An antibody against this site has to cover exposed hydrocarbon while accommodating the charges scattered through it. The target, a Spo0E family aspartyl-phosphate phosphatase from Clostridiaceae, presents helices and a connecting loop where aliphatic and aromatic side chains lie beside acidic and basic ones. Every binding verdict here rests on computed structures and outcomes, not on experiment.

Target sequence: MSKQKELKEQIIELRNKMHIIIESKNDLLDYEVLSISQQLDHLLNEYYDVLSHIKNIKNIKKSSLEKFNR

Starting antibody Fv: VH: EVQLQQSGTVLARPGTSVKMSCKASGYTVTDYEMHWVKQRPGQGLEWIGSISPANGDTNYKQKFKGKAKLTAVTSASTAYMEVNSLTNEDSAVYYCTRHSKRDPRAYWGQGTLVTVSA VL: DIQMTQTTSSLSASLGDRVTIGCRASQDLLFEVNWYQQKPDGAVRLLIYYADFLRSGVPSRFSGSGSGTHFSLTISNLEQEDIGTYFCHQNLNSSWTFGSGTKLEIK

Predicted structure:
């Protein structure tokens, strides 16, 4: 949860920076645009990895409860 | 000014193929993917697939694998889609639209109407 | 695959009205949702990207909101030119999905 929240905040901040840069019309090939885009991709991958881990833990716990309640 | 100009209306017979074009201008084509979208009369938008003009890499929705073929000629700033073995289900407007991780501001072509009839 | 659900298929509203069109995703998208307008003649344009960023050149009466799995497009002070069909769209990865669309008619 702390990791998930931290990643989400970093992603939002980076998204806002990207929005500012791309709304200028000066240089879409700028190294800064590429760097931000790559950083965003890495953070998004990490975020969804965390979500997948949390979902797997919840599924295991639900299955165990269902067995006990039979 | 970014523009995507698509080829004109096609009237085709069942069992044939159609190849349509999308000519891009006003931006560096190798910075963006080209996506293709199908819309049957009175229906919503359905993604077909994408191509990266820089290296020719493609990605297709499963139902369109083998049905649609995406190509691009970077020197001409033009992407192409060929749809084979045409049936009435292929009668639709087909749109091209550009996209990039660096710039999510999509632009759309005007669409190409394909009508398949006996 | 990621499903995008627009429950309302059509809306009829009056000039000057405020309408909200909803869209629900089958998984967490964060903010990777776009909104498109399709005019009656078939022309499609991007209104909103990243869930709530207004595309340059789009009137400020359009706004987007939401994150995660629930998103909405709001059109304030409806004008005649707003007639059309509105689609939500996810492009989280290389595979795209659109909502079924909401047709807006103005009386």
């Amino acid at each position: 949860m702390s990791k998930q929240k931290e990643l989400k905040e970093q992603i939002i901040e980076l998204r806002n920076k990207m929005h500012i840069i791309i709304e200028s019309k000066n240089d879409l090939l700028d190294y800064e645009v590429l760097s931000i885009s790559q950083q965003l991709d890495h953070l998004l991958n990490e975020y969804y990895d965390v979500l997948s881990h949390i979902k797997n833990i919840k599924n295991i716990k639900k299955s165990s409860l269902e067995k006990f309640n039979r | 000014e970014v523009q995507l100009q698509q080829s004109g209306t096609v009237l085709a017979r069942p069992g044939t193929s159609v190849k349509m074009s999308c000519k891009a201008s006003g931006y560096t084509v190798t910075d963006y993917e080209m996506h293709w979208v199908k819309q049957r009369p009175g229906q919503g938008l359905e993604w077909i697939g994408s191509i990266s003009p820089a290296n020719g890499d493609t990605n297709y929705k499963q139902k369109f694998k083998g049905k649609a073929k995406l190509t691009a000629v970077t020197s001409a700033s033009t992407a192409y889609m060929e749809v084979n073995s045409l049936t009435n289900e292929d009668s639709a407007v087909y749109y091209c639209t550009r996209h990039s991780k660096r710039d999510p501001r999509a632009y759309w072509g005007q669409g190409t109407l394909v009508t398949v009839s006996a | 695959d990621i499903q995008m659900t627009q429950t309302t298929s059509s809306l009829s509203a009056s000039l000057g009205d405020r309408v909200t069109i909803g869209c629900r995703a089958s998984q967490d998208l964060l903010f990777e949702v776009n909104w498109y307008q399709q005019k009656p003649d078939g022309a499609v344009r991007l209104l909103i990207y990243y869930a709530d960023f207004l595309r340059s050149g789009v009137p400020s009466r359009f706004s987007g909101s939401g994150s995660g799995t629930h998103f909405s497009l709001t059109i304030s002070n409806l004008e005649q030119e707003d007639i059309g069909t509105y689609f939500c769209h996810q492009n989280l990865n290389s595979s795209w999905t659109f909502g079924s669309g909401t047709k807006l008619e103005i009386k």

H: and L: mark the binder's heavy and light chains, and unprefixed residues belong to the target. Numbering is sequential along each chain. The starting design, which has no reliable modelled pose, serves as the current lead.

The first design makes L to N at position L:30, Y to F at L:49, F to Y at L:53 and L to Y at L:92. Predicted outcome: loss of affinity. The edits span the three light-chain loops and a framework position. Neither version settles convincingly on the target, so contacts cannot explain the loss.

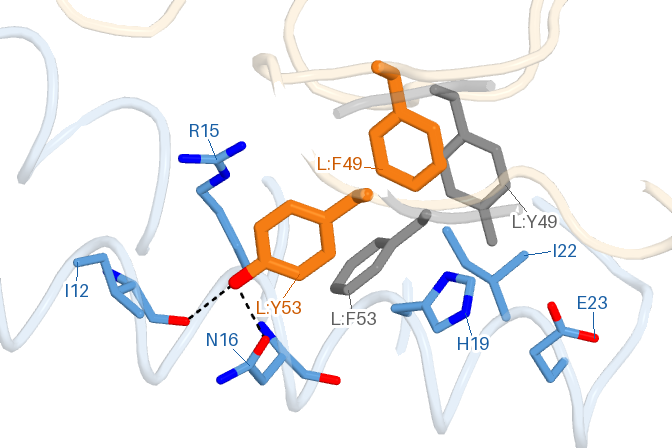
F to Y at L:53 and Y to F at L:49 near R15, N16 and H19, with old side chains gray, new ones orange and target residues blue. Here and below, any dashes link polar atoms that lie close in one sampled model; some don't hold up in repeat predictions, and the text doesn't count them.

With R to P at position H:105, in CDR-H3, the binder is predicted to bind worse. Proline removes a charge and constrains the backbone, but the pose remains uncertain and the cause is unknown.

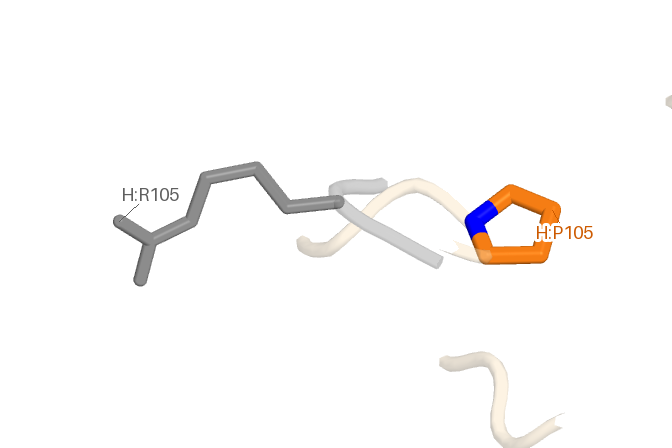
R to P at H:105, with the old binder laid onto the new pose and no target residue in range.

R to Y at position H:102, also in CDR-H3, appears beneficial to predicted binding. A credible pose emerges, with the tyrosine against S37. A flat, neutral ring plausibly suits this helical surface better than a flexible cation. This design becomes the current lead.

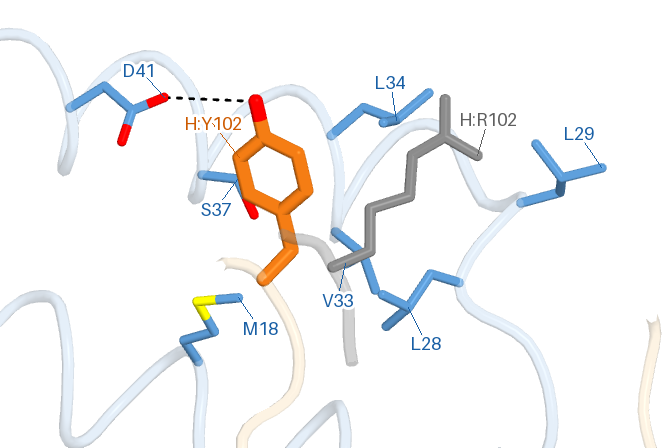
R to Y at H:102 near M18, V33, S37 and D41.

The next design combines S to L at position H:100, Y to A at L:50 and F to H at L:53. Predicted outcome: a large gain of affinity. In CDR-H3, serine only grazed L28, whereas leucine rests on L29, a good hydrophobic match. In CDR-L2, alanine keeps the tyrosine's contact with R15 using much less bulk. Histidine retains the phenylalanine's packing on H19 and hydrogen bonds to N16, which a plain hydrocarbon ring could not.

The pose shifts as well. H:Y32 moves from L28 to L29, and H:Y102 gains packing and a backbone hydrogen bond with R15, while H:D103 leaves L28 and H:R105 loses its bond to the I22 backbone. Credit cannot be divided among the edits, and all three enter the current lead.

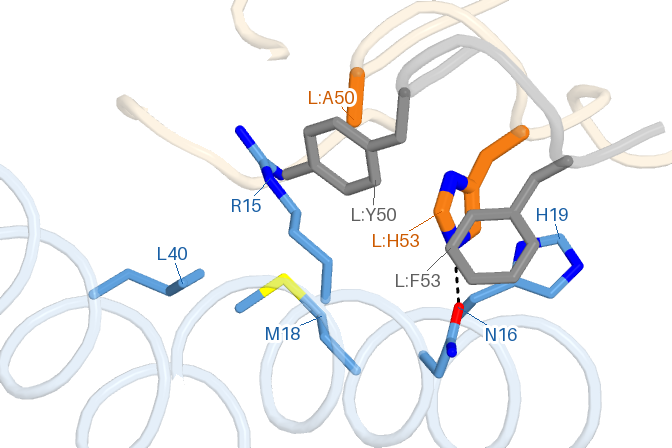
F to H at L:53 and Y to A at L:50 near R15, N16 and H19.

With T to D at position H:28, M to I at H:34, D to N at H:57 and S to P at L:95, the binder is expected to bind better. These positions, in CDR-H1, CDR-H2 and CDR-L3, make no lasting target contact before or after. H:R98 does gain a hydrogen bond to the D27 backbone, so the benefit may be indirect, through loop shape. All four are carried into the current lead.

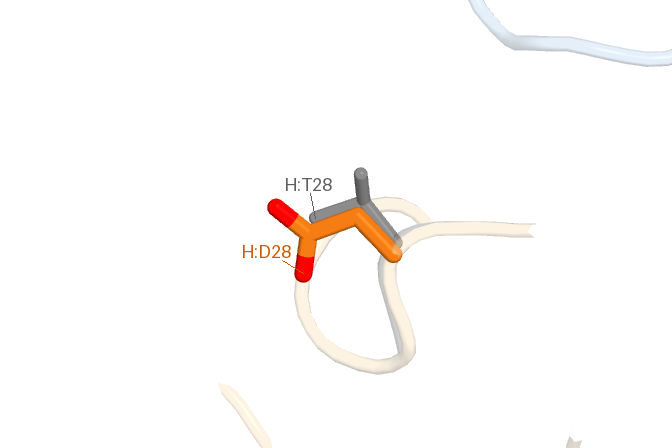
T to D at H:28, with no target residue in range.

A to P at position H:106 appears strongly detrimental to predicted binding. Neither residue holds a target contact, yet the pose shifts and CDR-H3 loses the H:R98 bond to D27, the H:L100 packing on L29 and the H:Y102 backbone bond to R15. Proline probably distorts the loop that positions them.

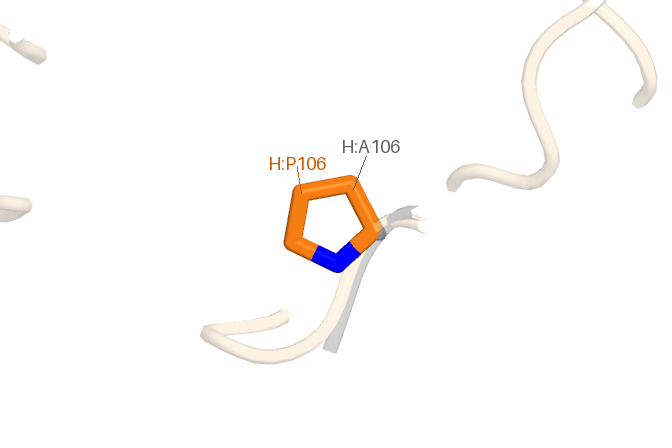
A to P at H:106, with the old binder laid onto the new pose and no target residue in range.

Another design makes D to Q at position L:28, E to L at L:32, Y to T at L:49 and S to A at L:56. Predicted outcome: a large loss of affinity. In the current lead, L:D28 hydrogen bonds to Y47, L:E32 forms a salt bridge with R15, L:Y49 packs against and bonds to H19, and L:S56 brushes E23. With both acids and the ring removed, no dependable pose remains, and blame cannot be assigned.

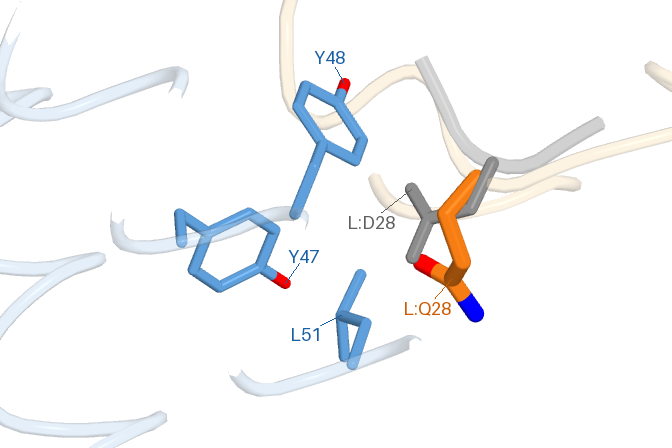
D to Q at L:28 near Y47, Y48 and L51.

With Y to P at position H:32, Y to F at H:107, E to H at L:32 and L to T at L:92, predicted binding ends up much worse. Proline gives up the packing on L29, and phenylalanine lacks the hydroxyl for bonding to D27. Histidine still touches L44 but loses the R15 salt bridge, while the shorter threonine leaves Y48. The shifted pose picks up contacts with L28, apparently too little to compensate.

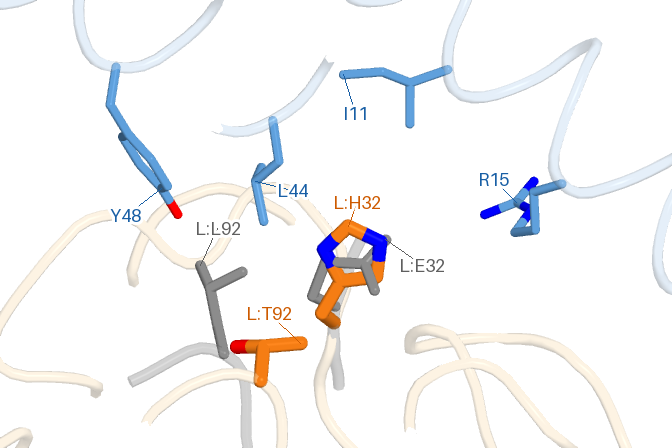
E to H at L:32 and L to T at L:92 near R15, L44 and Y48.

Together, L to T at position L:29, F to E at L:31 and R to M at L:55 appear strongly detrimental to predicted binding. The backbone bond from L:29 to Y48 disappears. Glutamate is a poor substitute for a ring lying on I11 and I12, and neutral methionine cannot keep the salt bridge to D27. The pose shifts and forms new salt bridges with K8 and D41, without rescuing the design.

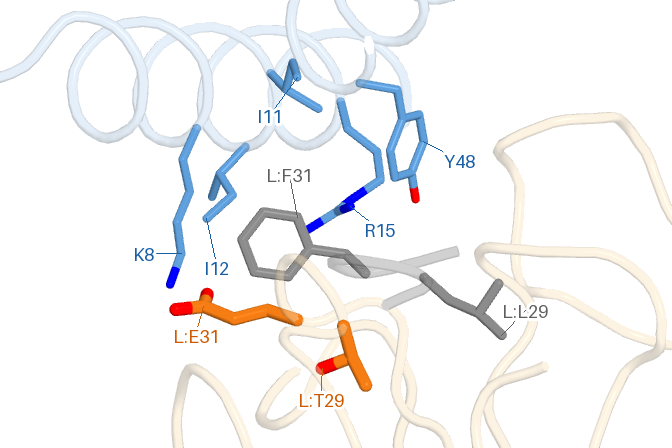
F to E at L:31 and L to T at L:29 near I11, I12 and Y48.

The next edits are R to K at position H:105, L to S at L:29, Y to V at L:49 and L to N at L:92. Predicted outcome: a large loss of affinity. In the current lead, H:R105 packs on I22, D27 and V33, bonds to the N26 and L28 backbones, and pairs with D30. Lysine keeps the charge but lacks the broad guanidinium that likely supports this network. The light-chain edits also alter residues touching H19 and Y48, so the failure to find a reliable pose may have several causes.

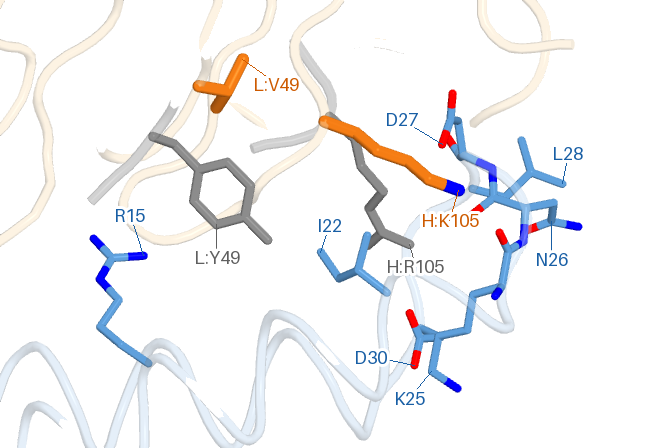
R to K at H:105 and Y to V at L:49, laid onto the earlier pose near I22, N26, D27 and D30.

With K to R at position H:101, the binder is expected to bind much worse. Lysine only skims S37 and D41, whereas arginine forms a salt bridge with D41. H:Y102 gains M18, but L:F31 loses I11 and L:H53 loses R15. These changes do not fully explain so large a drop, though they show that a new ion pair is no guarantee of improvement.

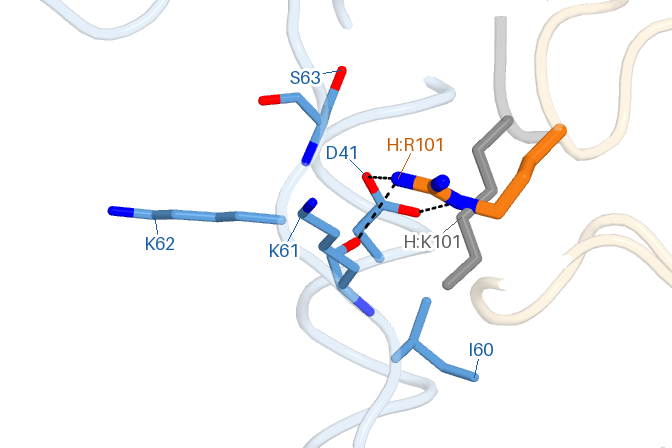
K to R at H:101 near D41, with the old binder laid onto the new pose.

The combination of R to Y at position H:105, Y to H at H:107, D to F at L:28 and E to Y at L:32 appears strongly detrimental to predicted binding. The old residues bond to D30, D27, Y47 and R15 respectively, and the variant has no trustworthy pose. Trading three charged side chains for rings probably sacrifices polar interactions that extra bulk cannot replace.

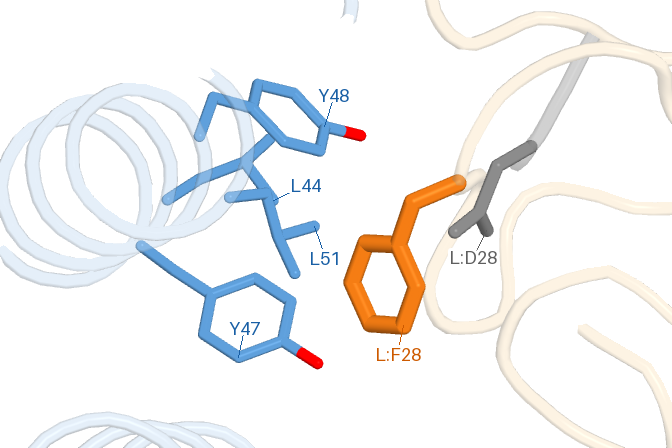
D to F at L:28 near L44, Y47, Y48 and L51.

Another design makes Y to W at position H:32, D to E at L:28 and S to T at L:56. Predicted outcome: a large loss of affinity. Tryptophan makes only marginal contact with L29. Glutamate keeps the Y48 backbone bond and L51 packing but loses the bond to Y47, suggesting that reach matters as well as charge. Threonine gains a bond to E23, while the shifted pose breaks the salt bridge between L:R55 and D27.

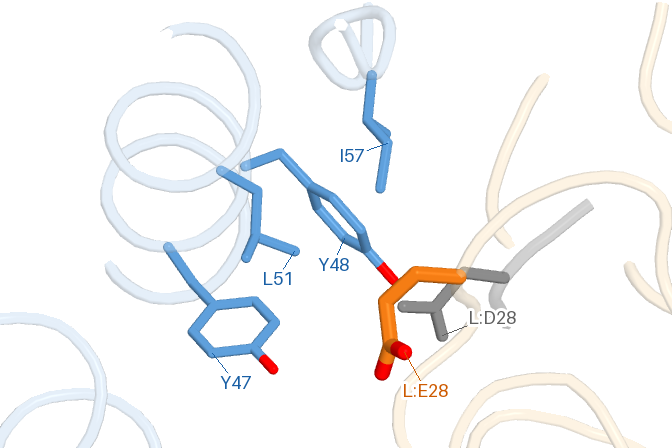
D to E at L:28 near Y47, Y48 and L51.

With Y to G at position H:102, predicted binding ends up much worse. In the current lead, this tyrosine packs among R15, S37, L40, D41 and L44 and hydrogen bonds to D41. Glycine keeps only the backbone bond to R15. The pose shifts, and H:D31 and H:L100 leave L29, supporting the view that the ring anchors the interface.

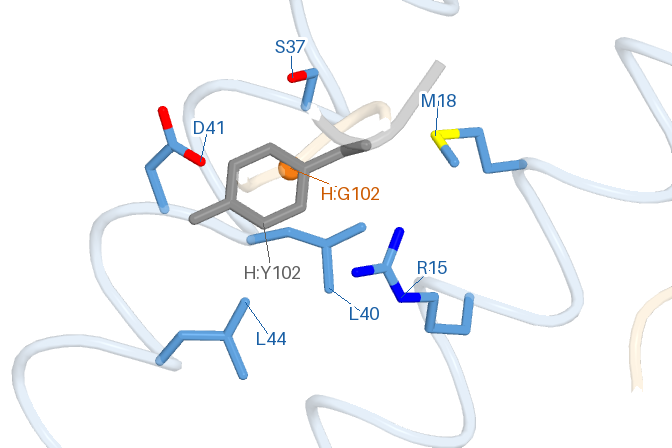
Y to G at H:102 near R15, S37, L40, D41 and L44.

P to S at position H:104 appears strongly detrimental to predicted binding. Proline packs on I22, while serine has no lasting contact and the binder adopts a different pose. The ring probably supplies both nonpolar surface and CDR-H3 rigidity.

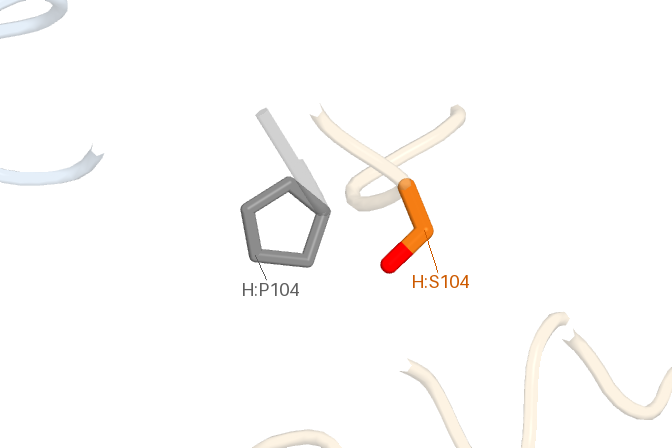
P to S at H:104, with the old binder laid onto the new pose and no target residue in range.

The next design combines D to E at position H:31, Y to S at H:32, L to G at L:29 and L to V at L:30. Predicted outcome: a large loss of affinity. Glutamate keeps contact with L29, and glycine keeps the backbone bond to Y48. Serine, however, leaves L29, and valine loses the leucine's packing on K8, I11 and Y47 along with its backbone bond to Y48. The pose shifts, plausibly because both patches lose hydrophobic cover.

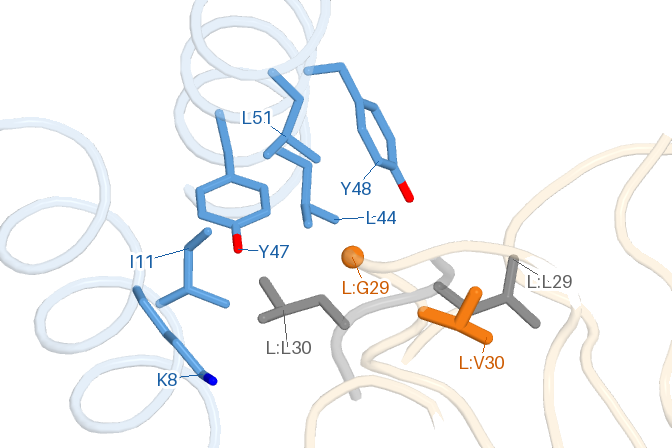
L to V at L:30 and L to G at L:29 near K8, I11, Y47 and Y48.

With D to E at position H:31, Y to F at H:32 and Y to N at H:107, the binder is expected to bind much worse. Glutamate again holds L29, but phenylalanine does not, and asparagine loses the tyrosine's packing and hydrogen bond with D27. H:R98 and H:L100 also lose their contacts with this loop, suggesting that the tyrosines help hold it in place.

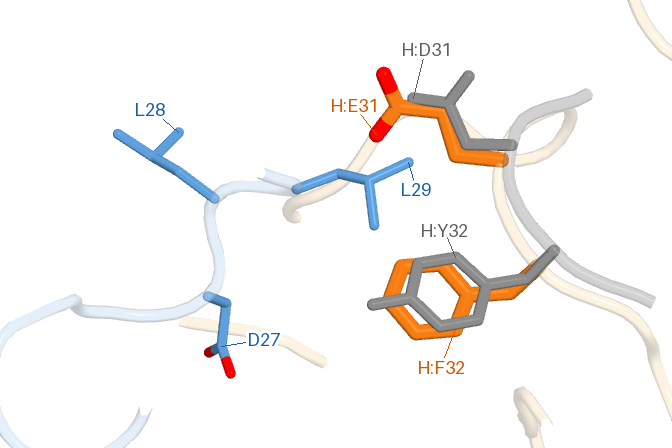
D to E at H:31 and Y to F at H:32 near D27, L28 and L29.

The best design overall is the fifth, with a confidently modelled interface and far better predicted binding than the start. It carries H:D28, H:I34, H:N57, H:L100, H:Y102, L:A50, L:H53 and L:P95.

Final sequence: VH: EVQLQQSGTVLARPGTSVKMSCKASGYDVTDYEIHWVKQRPGQGLEWIGSISPANGNTNYKQKFKGKAKLTAVTSASTAYMEVNSLTNEDSAVYYCTRHLKYDPRAYWGQGTLVTVSA VL: DIQMTQTTSSLSASLGDRVTIGCRASQDLLFEVNWYQQKPDGAVRLLIYAADHLRSGVPSRFSGSGSGTHFSLTISNLEQEDIGTYFCHQNLNSPWTFGSGTKLEIK

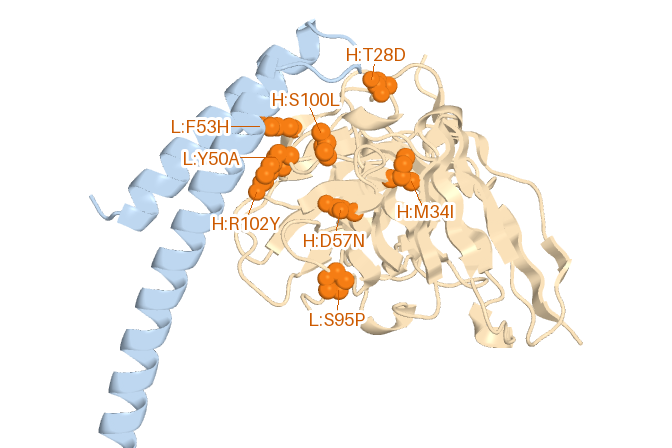
The final complex, with the target pale blue, the binder pale orange and side chains that differ from the start as orange spheres.

The predictions favor a CDR-H3 that spans the helices and their connecting loop. Single edits give the firmest support to tyrosine at H:102, proline at H:104, lysine over arginine at H:101, and alanine over proline at H:106. On the target's loop, the modelled contacts favor arginines at H:98, H:105 and L:55 and tyrosine at H:107 around D27 and D30, with leucine at H:100 and tyrosine at H:32 covering L29.

For the light chain's grip on the helices, where the evidence comes from combined edits, the predictions favor a short acid at L:28 for Y47 and glutamate at L:32 for R15. They also favor hydrophobic side chains at L:30, L:31 and L:92 for I11, I12, Y47 and Y48, and a small residue at L:50 with hydrogen-bonding rings at L:49 and L:53 around N16 and H19. They argue against stripping the anchoring rings, neutralizing paired charges, or accepting a new salt bridge at the expense of existing packing.